# Fitting a nanobody to a helical face of a MarR regulator

A tryptophan on one of the target's helices was the landmark of this site, with a small hydrophobic patch beside it and charged side chains around the rim. The target was a MarR family transcriptional regulator from Actinomycetota, and the binder was a nanobody. Every structure and binding outcome here was computed, and none was measured.

Target sequence: MRNEPEPNWLDDEEMDAWIQVAILLSRLPHALDAQLLRDAQLTHFEYEVLASLSEAPDRTLRMSTLAELANGSLSRLSHVVTRLEKREWVQRRPCPEDGRYTNASLTGAGWDKVVETAPGYAANVRELVVDRLSRAQLRQLAAIGRRINGIPPGSRQPTAYRSSTTPDSKARD

Starting nanobody: DVQLQASGGGSVQAGGSLRLSCVASQNLSSNVGRGWYRQVPGSQRERVALIFRRNSDYAGSVEGRFTISRDNAKNSIYLQMNNLKPEDSAVYYCRAILNKDYWGQGTQVTVSS

The two are predicted to dock like this:
């Protein structure tokens, strides 16, 4: 065993940082689901699907695009969309431009559900994360997230979270 | 608490137009869903139009004839109602959707044939 290399182990500071990320990955999804299930009878992933559609042109997205925006697999998305269709919030149909692809569209009832759910979700995100941090910490968190995700400084990334938690800059005129 | 004041109702012949207004007691951001609902006696309120951020949606029965708009400087939303039909007759209520619902007092629209 004389020449077997040791792995490059995390030091104490690196381990502490990783542990805090791991705790967030475990606790935040549960807390987000809990509020949405209690107040809106939705999981967080279901809400992300509806919110993504609400921001899309004609409230319609290709299923593959929707899976990317909601950070889920196409298989997971298909199961969720089936449930949302049964509740008459979403409908699927073949893409008119290329019938090999399937589009998901938000119904009027689904639109109403997003609009009614958005305030409580934003309040929960504030309670869980945003209001616990200083302005400097919020800026650092965004910068850290972009670096880990490989996003260049100053760029904007598409995400379902933008439609449900951020102000619409056009509406501020 | 938010107070909403609806106005602009009245009587009009079929094919006519009306513009409803709803003034809020305070500035509401575009992240607050706002809209118009209508009710005929003995029925539940039905959604007519709802605006949220940069998008709107309409009941199928009014699409193409009614337009919801927002004027943040006046704390107001509007409903422009064109080509009115007798079945559009109802009390129209405005709504603001925060963590709880706020409703205006209603304004009567009557469309005669």

Residues are numbered sequentially along each chain, without an antibody numbering scheme. In the starting model, the binder's CDR2 gathered Leu50, Phe52, Asn55 and Asp57 around target Trp111. Salt bridges ran from binder Arg47 to target Asp112, from Arg53 and Arg54 to target Glu55, from Asp57 to target Arg59, and from Arg95 to target Glu116. A script chose the edits, making each mutant from the best design so far.

## 1. F52L

When F52L was applied, predicted binding weakened sharply. Binder Phe52 had rested against target Trp111, Val115 and Ala118, and with leucine there the nanobody could not be placed reliably. Leucine is hydrophobic too, so the missing ingredient was probably the ring's broad surface. Phe52 stayed.

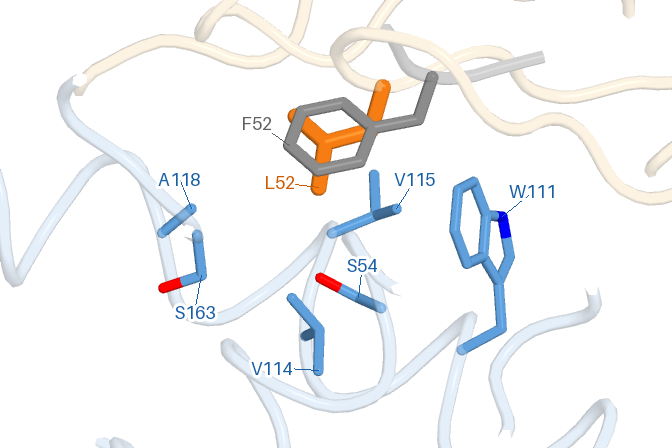
F52L beside target Trp111, Val115 and Ala118, with the old side chain in gray, the new one in orange and target residues in blue. Here and below, any dashes link polar atoms that lie close in one sampled model; a bond that most other predictions lack is treated as absent in the text.

## 2. L50A and R54G

L50A and R54G, applied together in CDR2, yielded a looser predicted binder. Leu50 had covered target Trp111, Asp112 and Val115, while Arg54 had paired with target Glu55. The mutant had no dependable pose and was dropped. Lost packing, lost charge or a more flexible loop could each have been responsible.

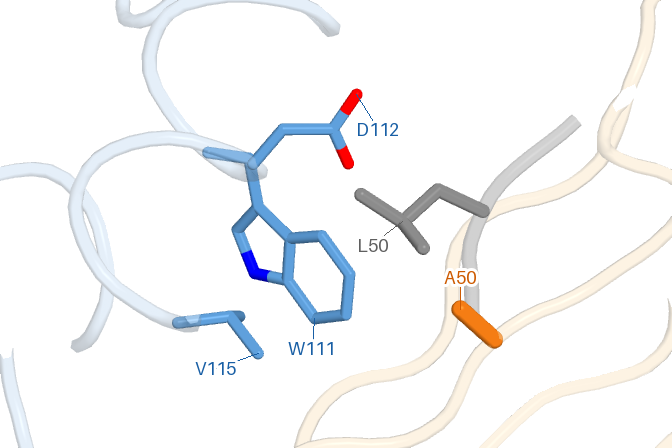
L50A with target Trp111, Asp112 and Val115.

## 3. N31V

In this binder, N31V greatly reduced computed binding. Asn31, in CDR1, had only grazed target Thr166, Pro167 and Asp168, yet valine left the docking uncertain. Such faint contacts did not explain so large a loss. The asparagine was retained.

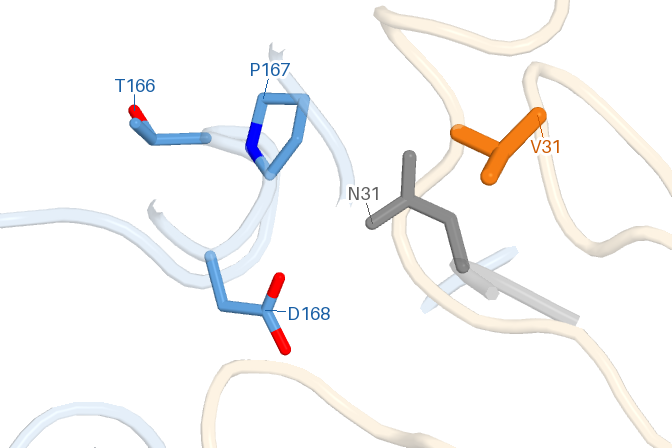
N31V near target Thr166, Pro167 and Asp168.

## 4. G33A

With G33A in place, the hold on the target was expected to weaken. Gly33 of CDR1 had just brushed target Val115, and the alanine mutant gave no convincing complex. There may have been no room for a methyl group, or the backbone may have needed glycine's freedom. Gly33 was kept.

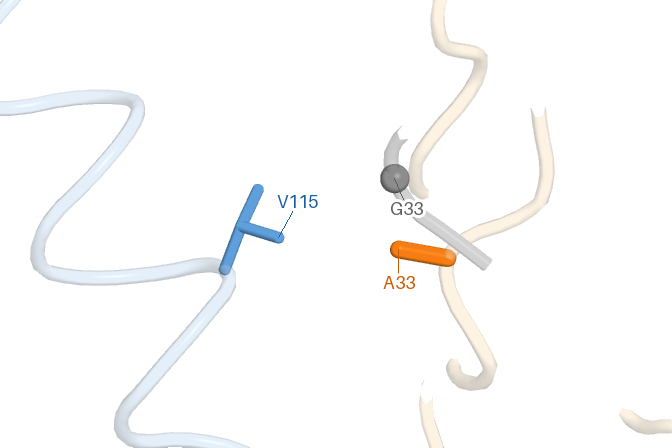
G33A next to target Val115.

## 5. D57S

D57S yielded a binder predicted to be about equal to the best design so far. Asp57 had leaned on target Trp111 and formed a salt bridge with target Arg59. Serine kept the tryptophan contact and lost the bridge, while binder Arg47 gained packing against target Asp112. Either the bridge was worth little, as is common for exposed ion pairs, or the new packing offset it. The edit was not carried forward.

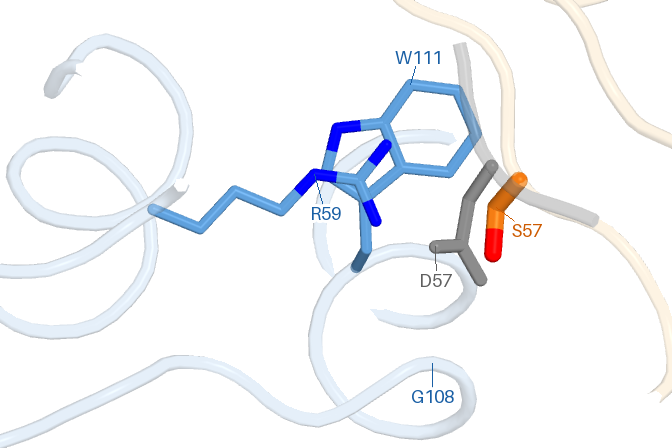
D57S with target Arg59, Gly108 and Trp111.

## 6. N99T

In CDR3, N99T boosted predicted binding. Asn99 had made a hydrogen bond to the backbone of target Gly120, whereas threonine sat against target Pro119. The nanobody also shifted, and its Arg53 lost both a backbone hydrogen bond and packing at target Ser163. Threonine's methyl group plausibly suited the nonpolar proline ring, although the altered pose may have contributed. This mutant became the best design so far.

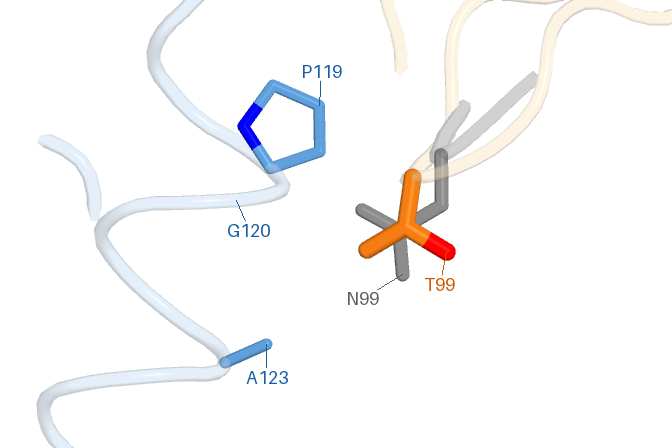
N99T beside target Pro119, Gly120 and Ala123.

## 7. F52I

When F52I was applied, the modelled interaction weakened. Isoleucine still met target Trp111 and Val115 but no longer reached Ala118, and binder Arg53 lost its salt bridge to target Glu55. As with leucine, a smaller aliphatic side chain seemed a poor substitute for a ring spanning the patch. The edit was discarded.

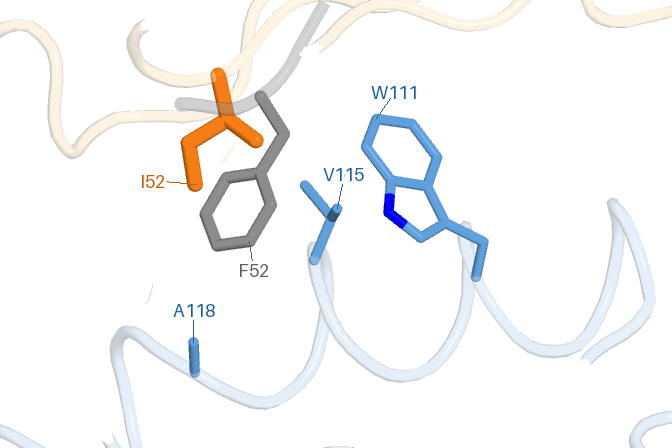
F52I with target Trp111, Val115 and Ala118.

## 8. S30I and N31H

S30I and N31H together yielded a binder computed to be roughly equivalent to the best design so far. Position 30 of CDR1 had no lasting target contact as serine or isoleucine. Asn31 had been lightly touching target Ser164, and histidine found no steady partner. A polar ring thus appeared tolerable at 31, at least alongside Ile30. Neither edit was kept.

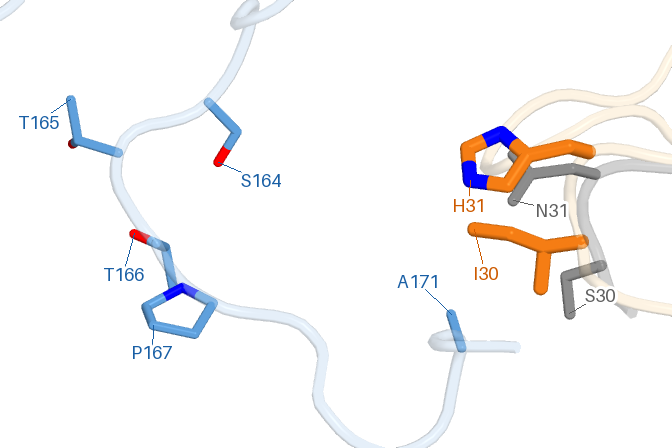
S30I and N31H near target Ser164, Thr165, Thr166 and Pro167.

## 9. N31I

In this binder, N31I cut predicted binding severely. Asn31 had offered only its glancing contact with target Ser164, but with isoleucine no reliable pose emerged. Like valine, isoleucine is both nonpolar and branched at the beta carbon, and either property might have disturbed CDR1. Asn31 stayed.

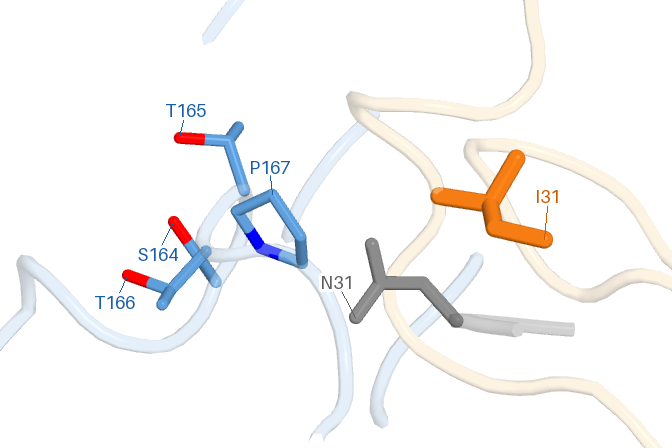
N31I alongside the target stretch from Ser164 to Pro167.

## 10. S56Q

With S56Q in CDR2, the grip on the target was expected to loosen. The hydrogen bond to target Arg59 survived, as a backbone interaction can, but the nanobody settled differently. Binder Phe52 gained contact with target Val114, and binder Arg53 gained a hydrogen bond to target Ser54 and packing against Glu55.

In exchange, binder Leu50 came off target Asp112, and target Glu116 lost both its salt bridge with Arg95 and its packing with Ile97. The losses, notably along CDR3, apparently outweighed the gains, and Ser56 was retained.

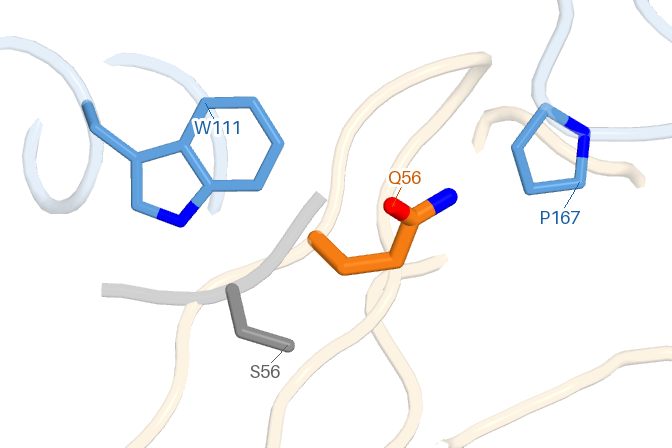
S56Q with target Trp111 and Pro167.

## 11. N31L

N31L yielded a far looser predicted binder. The slight contact of Asn31 with target Ser164 gave way to an uncertain docking, and the mutant was dropped. Leucine has no beta branch, so the likelier fault it shared with valine and isoleucine was a purely aliphatic side chain. Asparagine and histidine can both form hydrogen bonds, perhaps with water or within the loop, though the target contacts did not settle this.

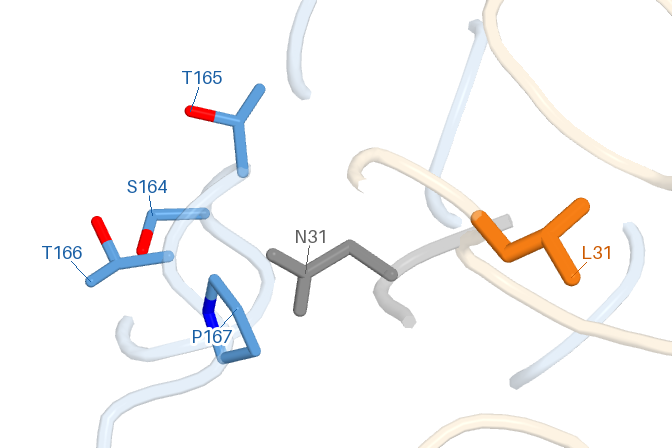
N31L laid onto the earlier design's pose, near target Ser164 to Pro167.

## 12. S30D and N55S

In this binder, S30D and N55S together improved computed binding. Position 30 still had no stable contact with the target, and Ser55 lay against target Trp111 as Asn55 had, so the contacts did not account for the gain. Serine may have fitted more comfortably beside the indole, or aspartate may have influenced CDR1, but neither edit was tested alone. Both were carried forward, joining N99T.

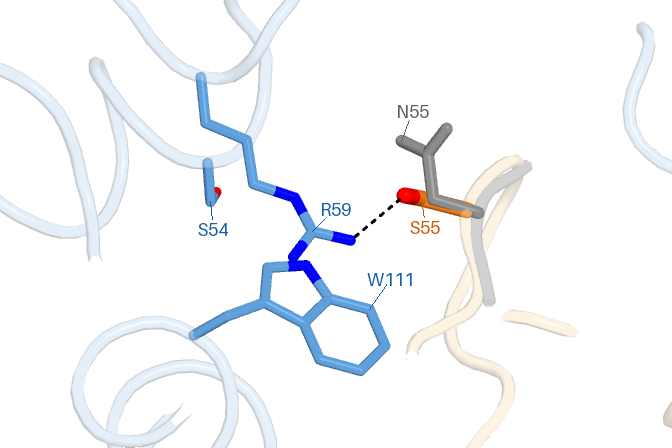
N55S among target Ser54, Arg59 and Trp111.

## 13. F52W

When F52W was applied, predicted binding strengthened. Tryptophan preserved the contacts of Phe52 with target Trp111, Val115 and Ala118, and reached Val114 as well. Given the losses with leucine and isoleucine, this suggested that the patch rewarded a broad aromatic surface able to lie across successive helical turns. The mutant became the best design so far.

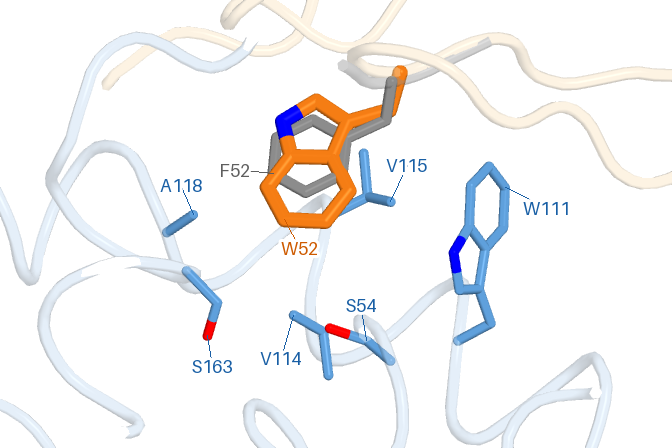
F52W with target Trp111, Val114, Val115 and Ala118.

## 14. S56F and D57Y

S56F and D57Y, applied together, yielded a much looser binder in the prediction. Ser56 had made the backbone hydrogen bond to target Arg59. Asp57 had paired with that arginine and touched target Trp111, while sitting near the like charge of target Asp112. Tyrosine would have removed that repulsion, but no trustworthy complex resulted. Since D57S had shed the same charge at little cost, the added bulk at one or both positions was the likelier cause. Both edits were rejected.

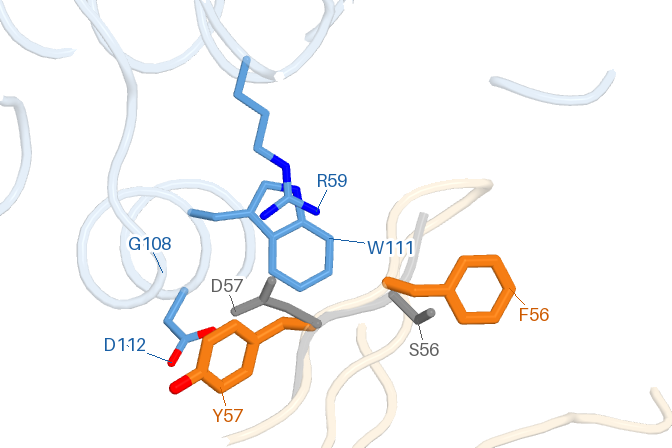
S56F and D57Y laid onto the earlier design's pose, with target Arg59, Trp111 and Asp112.

## 15. L50F

In this binder, L50F reduced modelled binding by a wide margin. Phenylalanine kept leucine's contacts with target Trp111 and Val115 but lost Asp112. Farther away, binder Ser56 lost its hydrogen bond to target Arg59, and binder Arg95 lost both packing and its salt bridge with target Glu116. The larger ring probably acted as a wedge, holding other parts of the interface apart. Leu50 stayed.

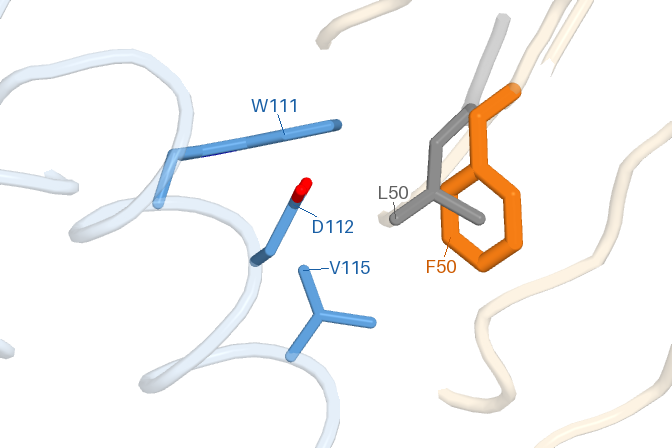
L50F against target Trp111, Asp112 and Val115.

## What this target wants from a binder

The best design overall carried S30D, F52W, N55S and N99T. It was predicted to bind far better than the starting nanobody, and its interface was modelled with confidence.

Final nanobody: DVQLQASGGGSVQAGGSLRLSCVASQNLSDNVGRGWYRQVPGSQRERVALIWRRSSDYAGSVEGRFTISRDNAKNSIYLQMNNLKPEDSAVYYCRAILTKDYWGQGTQVTVSS

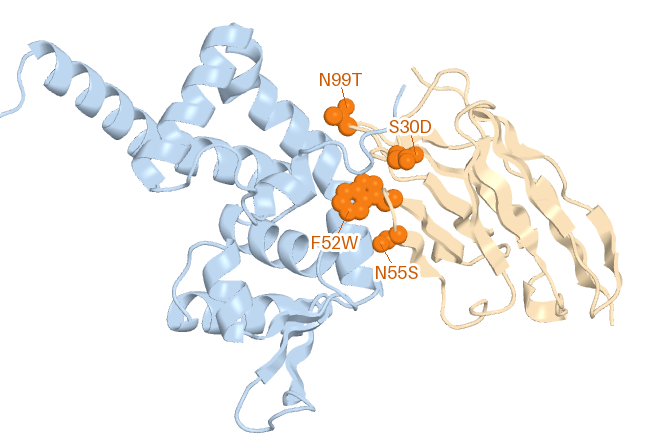
The whole final complex, with the target in pale blue, the binder in pale orange and the side chains that differ from the start as orange spheres.

The predictions favored a closely fitted hydrophobic center over target Trp111, Val114, Val115 and Ala118. Binder position 52 called for a large aromatic, with tryptophan the best of those tried, while position 50 did best with leucine. Compact polar residues suited 55 to 57, beside target Trp111 and Arg59, and threonine at 99 suited target Pro119.

Around that center, the favored design kept binder Arg47, Arg53 and Arg95 paired with target Asp112, Glu55 and Glu116, respectively. Arg47 also held the target backbone at Gly108, Arg53 held it at Ser163 and Thr166, and binder Ile97 rested on Glu116. Both mutants seen to lose the Arg95 bridge fared worse, whereas the Asp57 bridge appeared dispensable.

The predictions argued against aliphatic side chains at binder positions 31 and 52, alanine at 33, phenylalanine at 50 and glutamine at 56. They also disfavored trimming 50 and 54 together, or placing aromatics at both 56 and 57. Although CDR1 made little contact with the target, the favored designs kept a polar residue at 31 and glycine at 33.